# Reshaping an antibody interface against a DUF317 protein

The starting design was an antibody Fv modelled against a DUF317 domain-containing protein from Streptosporangiales, with its loops lying mainly across the target's β-strands.

Target: MASGFTGERRVHLEALAELLPAYGLVSRMVGAEDPVLWVWHPRTARQTIVFATPSNDGWQLLWSPGGQGAANDLERAAIALRRTLAVDEPDHSDNPDNSDHPDHPDHPGRSG

Starting design: VH: EVQLQQFGAELVKPGASVKISCKASGYSFENFQMDWVKQSHGKSLEWIGDIFTSYDYKVYNQKFKGKATLTVDKSSSTAYMELRSLTSEDTAIYYCARMAGGGADHWGQGTSVTVSS VL: DIVMTQSPSSLSVSAGEKVTMSCKSSQSLFLKSEGKNFLAWYQQKPGQPPKLLISGASNRASGVPDRFTGSGSGTDFTLTISSVQAEDLAVYYCQNIVSDPLTFGAGTKLELK

Predicted starting complex, target first:
Amino acid sequence: MASGFTGERRVHLEALAELLPAYGLVSRMVGAEDPVLWVWHPRTARQTIVFATPSNDGWQLLWSPGGQGAANDLERAAIALRRTLAVDEPDHSDNPDNSDHPDHPDHPGRSG
Amino acid sequence: EVQLQQFGAELVKPGASVKISCKASGYSFENFQMDWVKQSHGKSLEWIGDIFTSYDYKVYNQKFKGKATLTVDKSSSTAYMELRSLTSEDTAIYYCARMAGGGADHWGQGTSVTVSS
Amino acid sequence: DIVMTQSPSSLSVSAGEKVTMSCKSSQSLFLKSEGKNFLAWYQQKPGQPPKLLISGASNRASGVPDRFTGSGSGTDFTLTISSVQAEDLAVYYCQNIVSDPLTFGAGTKLELK
């Protein structure tokens, strides 16, 4: 039971990894028995991990913060990952970027 | 400036456990892995494992499964490693290091663990 | 596990000389999906933690002098110091970054005559 899911997780994550360079993202598989995909943007230094999980509607891809995509639509998933990781935020001294202020409830920063 | 603060030296008896801390500052703690590395005197570096700080996701070198336990406290930006059932083979310096995609780009100063017989 | 083999184990050279050291892996560190090698080089000076020198086999980390050059691909990698300085006295380690466990080589110790 559990070993069958490992192989399928790996297949979906490897398929995503093949697409990500076209979106300016770098990735590496992590974990042998419970694989995840470590994804980062080389210029912004932002990174996340992507989980593949089964659901009633097929395999889903999940990442922090709040990201998800379908494993049968990897291009949409790659676009969402780029949007999450490629965000440049201007370094303004007036902005509270060194605080956990709730003015950014569910959204990351803006591009600069 | 990115900083990884490790404390002191630990002198422990065989069979005991020790918990080593690594306090991070100067970056968004949840955006990077924390790796742990062992260095015995006169020997090379050994990768123990890593922990993704935004999720409770951990990967261990099989050699250290059952020996090491990695945890994080996100509220204090602190990573921990517990070593159990200590023997003289565990005498070493233990580093925490921030893993950035292509390598560990910042390292703590190390905690020296000495297991006395 | 990927075995990382470094040679020579030690080098003794004069300041200003060019040095070359080798790192070989038992499996390819090249990941076709990324078009990249996943190998890191570190410098460890006496009494200090390691410091990242090179990522991706050839990309110098921030603040690393131009005299340090990483090269190679697949299973064969080289670190070259074009003109050794006194502050380069250290042990140099390579590390597999492509797959777990992220194994290190045994190191090459650089000494100055």

VH Phe52, Tyr55 and Tyr57 covered a hydrophobic patch formed by the target's Val30, Val36, Trp38, Ile49 and Phe51, while VL Phe38 rested on the target's Arg28 and Trp40. Numbering is sequential along each chain, and residues without a VH or VL label belong to the target. All structures and effects on binding were computed, not measured.

## Variant 1

VH Asn31His and Tyr57Phe were combined with VL Glu34Gln and Val98Ala. The first three originals hydrogen-bonded to Gln47, to Val30 and Asp34, and to Ser27, respectively; the valine grazed Arg28.

Relative to the start, these substitutions strengthened the predicted association and became the baseline. In a shifted pose, VH His31 reached Arg46 and Glu89, VH Phe57 lost the tyrosine's hydrogen bonds, and VL Gln34 added one to the Ala17 backbone. The new contacts may have outweighed the losses.

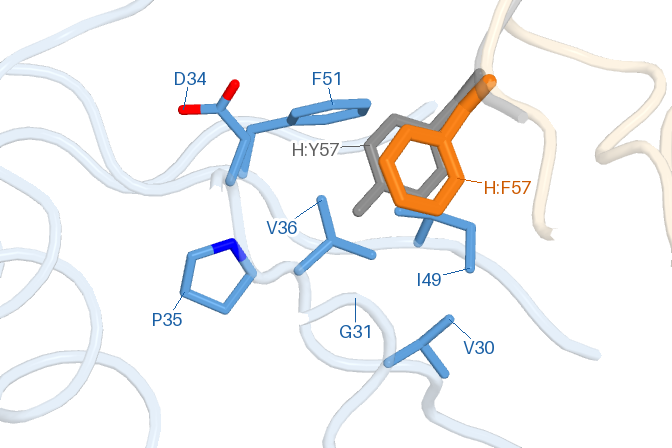
VH Tyr57Phe near Val30, Asp34 and Val36, with the old side chain gray, the new orange and target residues blue. Throughout, dashed lines are the polar contacts of just the one model drawn; a bond that most other predictions lack is treated as absent in the text.

## Variant 2

VH Gly26Asn and Phe52Val replaced a glycine near Asp91 and a ring against Val30, Trp38 and Ile49.

The variant was predicted to bind more weakly than the baseline and was dropped. VH Val52 retained only Ile49, suggesting that it was too short to span the patch.

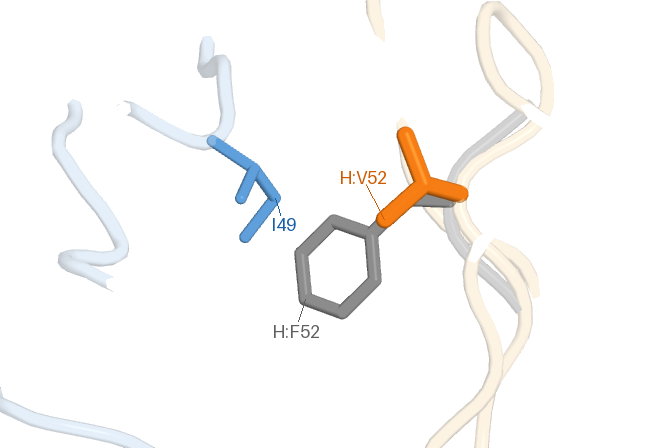
VH Phe52Val beside Ile49.

## Variant 3

VH Ser28Thr and Gly102Pro changed a serine hydrogen-bonded to Glu89 and a glycine skimming Trp40.

The variant was expected to surpass the baseline in binding and replaced it. VH Thr28 held Glu89 through both backbone and side chain, while the nonpolar ring of VH Pro102 settled on Trp40. Either could have helped.

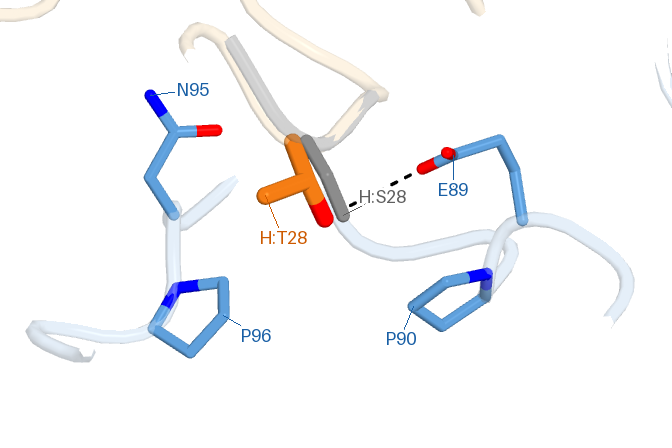
VH Ser28Thr beside Glu89 and Pro90.

## Variant 4

VH Phe32Ser, Ser54His and Phe57Ile accompanied VL Gln34His. VH Phe32 had contacted Ala45, Arg46 and Glu89, VH Ser54 bordered Ser64, VH Phe57 covered the hydrophobic patch, and VL Gln34 bonded to Ala17 and Ser27.

Together they greatly weakened the modelled association, so the baseline stood. No reliable pose emerged, though losing two aromatic rings was a plausible cost.

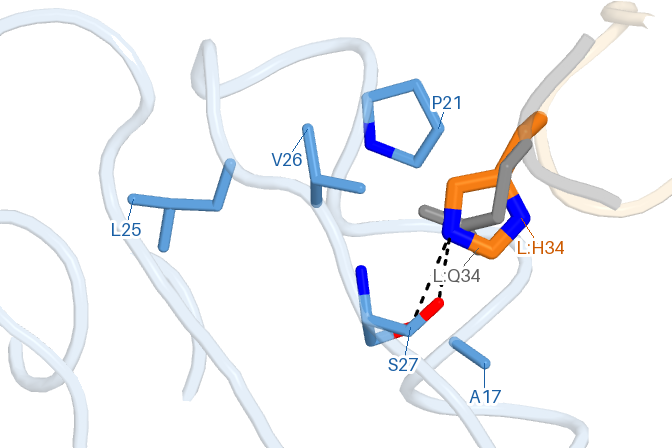
VL Gln34His near Ala17 and Ser27.

## Variant 5

VH Phe57Asp and Pro102Tyr came with VL Phe38Trp. The first position lay on Val36, Ile49 and Phe51; the other two shared Trp40.

Predicted binding was far weaker than the baseline's, and the variant was discarded. Its placement was uncertain, but charge on a hydrophobic patch or crowding around Trp40 could have contributed.

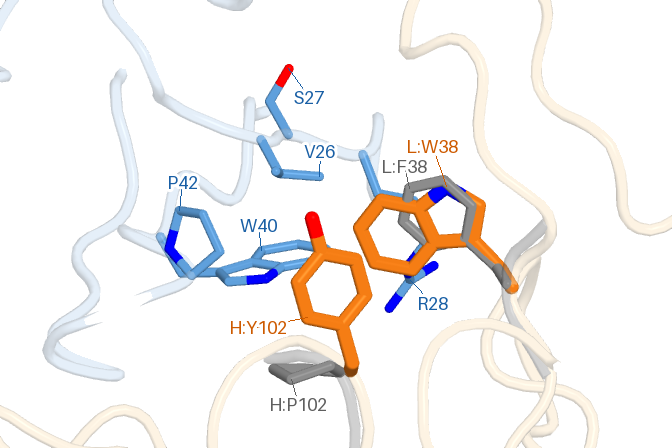
VL Phe38Trp and VH Pro102Tyr, overlaid on the earlier pose near Arg28 and Trp40.

## Variant 6

VH Tyr55Ile and Ala100Glu replaced a tyrosine contacting Ile49, Phe51, Trp63 and Ser64 and an alanine near Trp40.

The variant was expected to roughly equal the baseline in binding and was not kept. VH Ile55 retained Ile49 and Phe51, and VH Glu100 hydrogen-bonded to Trp40. Losses at Ser64, Trp38 and Arg46 may have offset that gain.

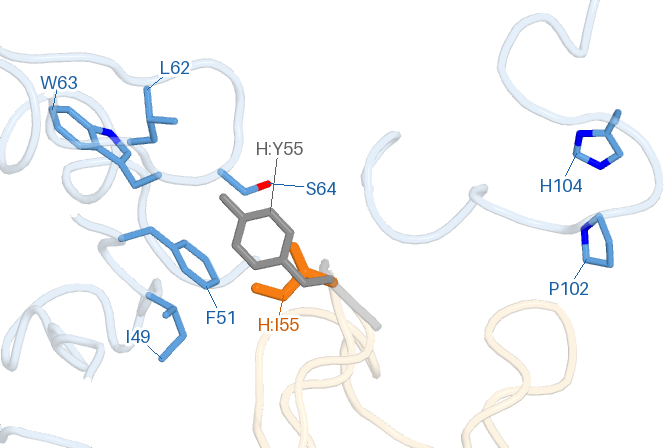
VH Tyr55Ile near Ile49, Phe51 and Ser64.

## Variant 7

VH Thr28Arg and VL Ala98Asp altered a hydrogen-bond partner of Glu89 and an alanine just reaching Arg28.

The pair sharply weakened the predicted association and was rejected. No dependable pose was found. Although arginine complements glutamate in charge, its length may not have suited the site threonine occupied.

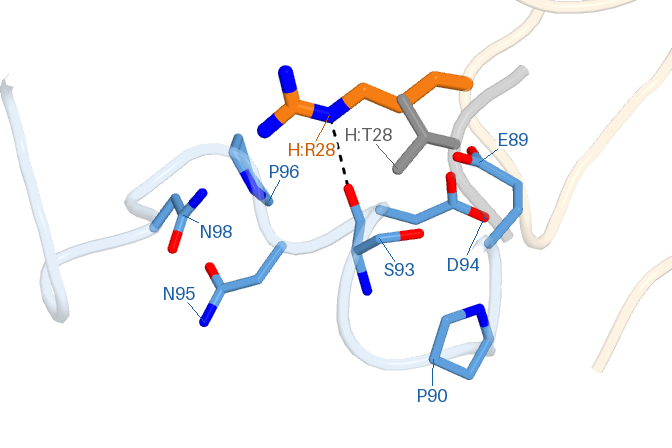
VH Thr28Arg near Glu89 and Pro90.

## Variant 8

VL Ala98Asp, beside Arg28, was next paired with VH Phe29Gln, whose original ring made no consistent target contact.

This variant was modelled to bind far more weakly, leaving the baseline unchanged. The pose moved, and VH His31 and Phe32 lost Arg46 and Ala45, respectively. VH Phe29 may have supported its loop, although the aspartate, shared with variant 7, was also suspect.

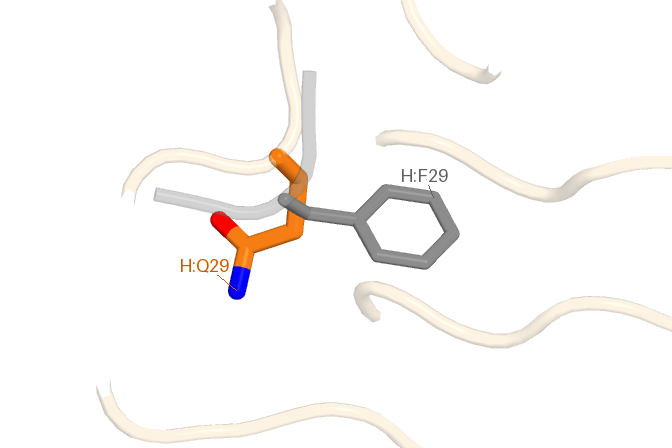
VH Phe29Gln, with no target residue close enough to draw.

## Variant 9

VH Gly101Ala and Pro102Tyr, both beside Trp40, joined VL Asp100Ala, where the aspartate had formed a salt bridge with Arg28.

The variant was expected to fall far short of the baseline in binding and was dropped. Both new VH residues reached Val26 in a shifted pose, while the salt bridge and VL Phe38's packing on Arg28 vanished. Added bulk and lost charge pairing were both possible causes.

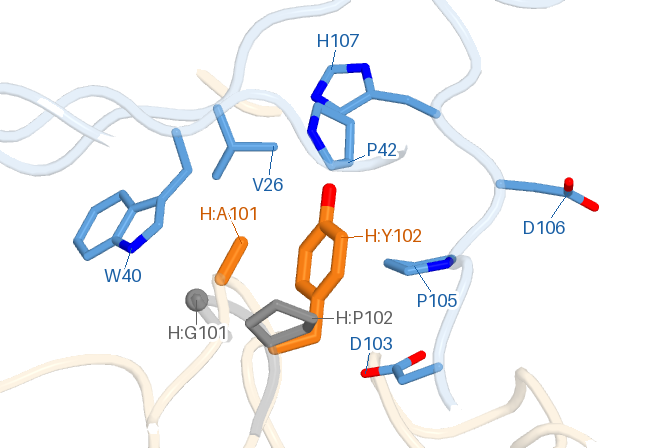
VH Gly101Ala and Pro102Tyr near Val26 and Trp40.

## Variant 10

VH Gly26Ile and Phe57Leu replaced a glycine brushing Pro90 and His92 and the ring covering Val36, Ile49 and Phe51.

They weakened the computed association and were not retained. The pose shifted, and VH Leu57 kept only Val36, suggesting that leucine could not match the ring's broad surface, though the other substitution may have contributed.

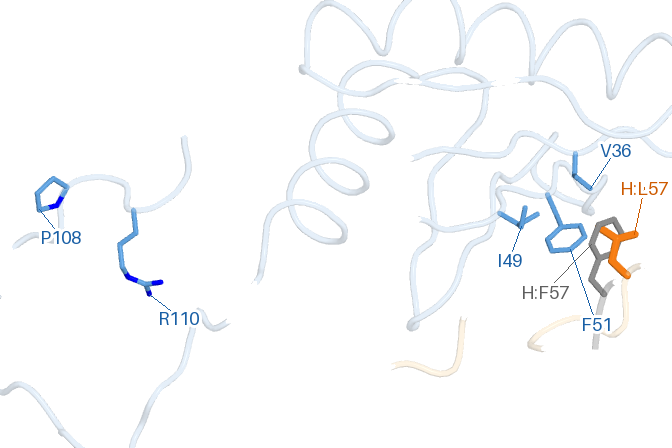
VH Phe57Leu near Val36, Ile49 and Phe51.

## Variant 11

VH Phe29His, Phe52Val and Asp56Trp accompanied VL Asp100Val. Of the originals, only VH Phe52, on Trp38 and Ile49, and VL Asp100, paired with Arg28, made steady contacts.

Predicted binding was much weaker, so the baseline remained. The complex could not be modelled confidently, but losing both the ring and the salt bridge was a plausible explanation.

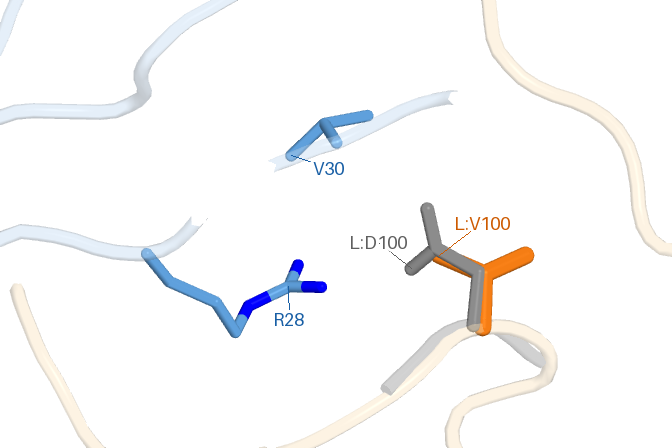
VL Asp100Val, overlaid on the earlier pose near Arg28 and Val30.

## Variant 12

VH His31Asp came with VL Ser33Lys and Leu102Tyr. The histidine had bonded to Arg46, Gln47 and Glu89, the serine touched Glu18, and the leucine grazed Arg28.

The variant was expected to trail the baseline widely in binding and was discarded. Without a trustworthy pose, repulsion between VH Asp31 and Glu89 remained a conjecture.

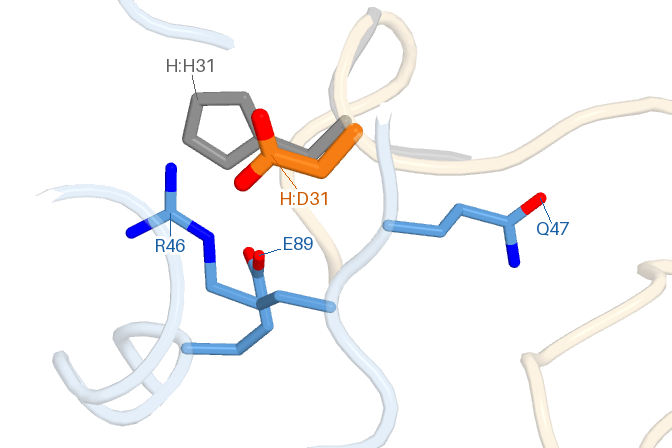
VH His31Asp, overlaid on the earlier pose near Arg46, Gln47 and Glu89.

## Variant 13

VH Gln33Met and Tyr55Ile changed a glutamine against Trp38 and the tyrosine spanning Ile49, Phe51, Trp63 and Ser64.

The pair strengthened the predicted association and entered the baseline. VH Met33 reached both Trp38 and Ile49, VH Ile55 kept Phe51, and VH Ser54 gained a hydrogen bond to Ser64. Nonpolar methionine probably suited this patch, although neither substitution was tested alone.

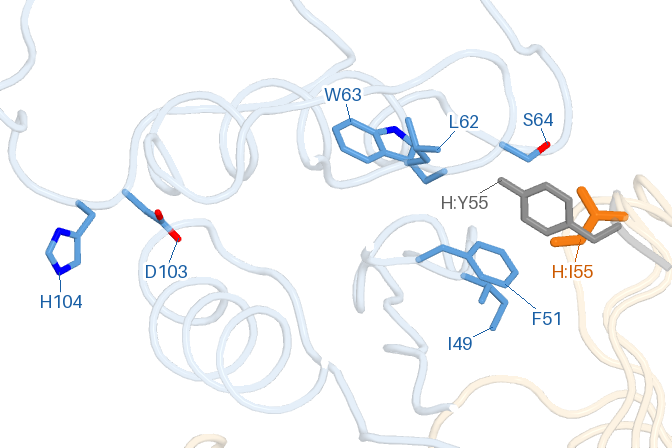
VH Tyr55Ile near Phe51, Trp63 and Ser64.

## Variant 14

VL Ser33His and Phe38Arg replaced the serine on Glu18 and a ring nestled against Val26, Arg28 and Trp40.

The variant was predicted to bind far more weakly than the baseline and was rejected. Its pose was unresolved, but arginine may have sacrificed packing while bringing positive charge toward Arg28.

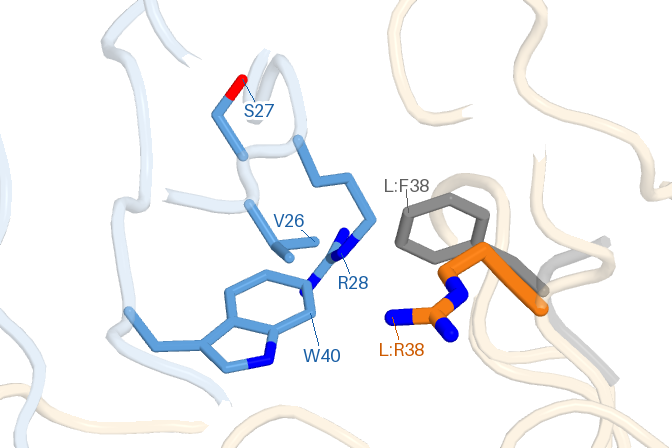
VL Phe38Arg near Val26, Arg28 and Trp40.

## Variant 15

VL Ser99Val and Asp100Ala altered two neighbours of Arg28, the first in glancing contact and the second salt-bridged.

The variant was expected to fall short of the baseline in binding and was dropped. The valine made no stable contact and the alanine scarcely reached Arg28, pointing to the missing salt bridge as the likely cost.

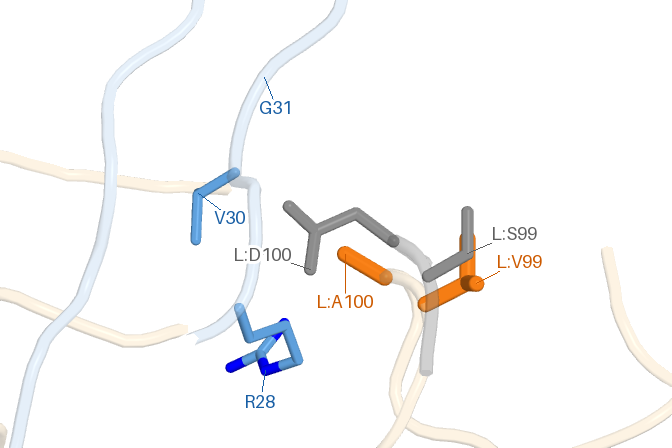
VL Asp100Ala and Ser99Val near Arg28 and Val30.

## Variant 16

VH His31Phe joined VL Ile97Ala and Ser99Glu. The histidine had rested on Arg46; the isoleucine's backbone bonded to Arg28, which the serine only brushed.

These substitutions strengthened the modelled association and formed the new baseline. VH Phe31 added packing on Pro65, keeping Arg46 and the backbone bond to Gln47, while VH Thr28 gained a backbone bond to Glu89. Both new VL residues only grazed Arg28, so the larger ring offered a plausible but unproven explanation.

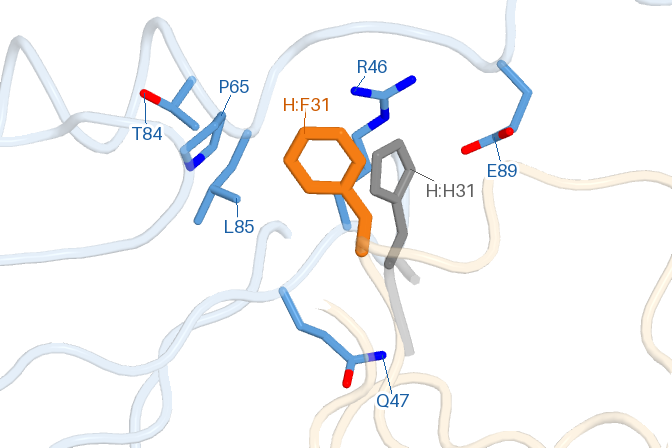
VH His31Phe near Arg46, Gln47 and Pro65.

## Variant 17

VH Thr28Asn and VL Phe38Val replaced the threonine bonded to Glu89 and the ring on Arg28 and Trp40.

Predicted binding was far weaker, and the baseline stayed. Neither replacement preserved those contacts, and VL Gln34 lost hydrogen bonds to Ala17 and Ser27. Removing two anchors together probably explained the drop.

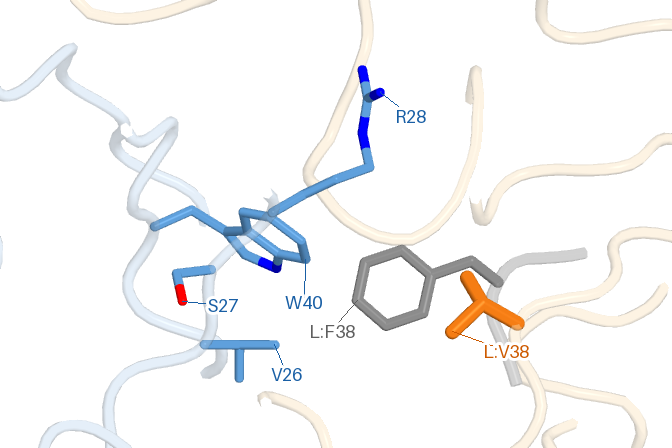
VL Phe38Val near Arg28 and Trp40.

## The resulting design

Variant 16 was best overall, with a confidently modelled interface and far stronger predicted binding than the start. It carried VH Ser28Thr, Asn31Phe, Gln33Met, Tyr55Ile, Tyr57Phe and Gly102Pro, plus VL Glu34Gln, Ile97Ala, Val98Ala and Ser99Glu.

Final design: VH: EVQLQQFGAELVKPGASVKISCKASGYTFEFFMMDWVKQSHGKSLEWIGDIFTSIDFKVYNQKFKGKATLTVDKSSSTAYMELRSLTSEDTAIYYCARMAGPGADHWGQGTSVTVSS VL: DIVMTQSPSSLSVSAGEKVTMSCKSSQSLFLKSQGKNFLAWYQQKPGQPPKLLISGASNRASGVPDRFTGSGSGTDFTLTISSVQAEDLAVYYCQNAAEDPLTFGAGTKLELK

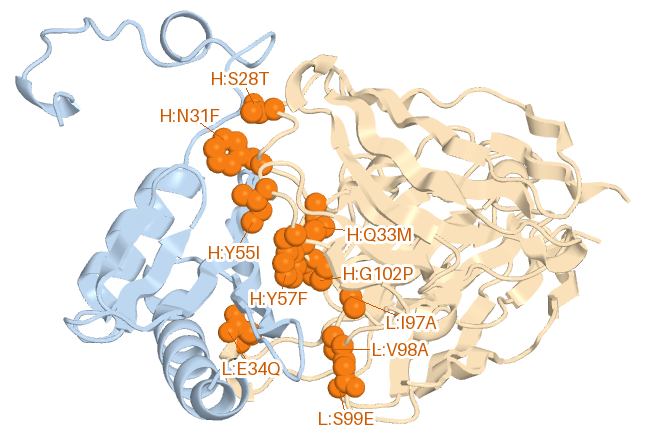
The final complex, with the target pale blue, the binder pale orange and side chains differing from the start as orange spheres.

## What this target wants

The predictions favored nonpolar coverage of the target's strands: aromatic rings at VH 52 and 57 around Ile49, methionine at VH 33 on Trp38, and VL Phe38 with compact VH Pro102 on Trp40. Rings at VH 31 and 32 covered Ala45, Arg46 and Pro65. Around these, the favored polar partners were VH Thr28 for Glu89, VL Gln34 for Ala17 and Ser27, and acidic VL Asp100 for Arg28.

Because substitutions came in groups, individual lessons remained inferences. The predictions argued against shrinking the contacting phenylalanines, replacing VH Phe29, crowding VH 102 with tyrosine, removing the Arg28 salt bridge, or introducing aspartate at VH 31, VH 57 or VL 98 or arginine at VH 28 or VL 38.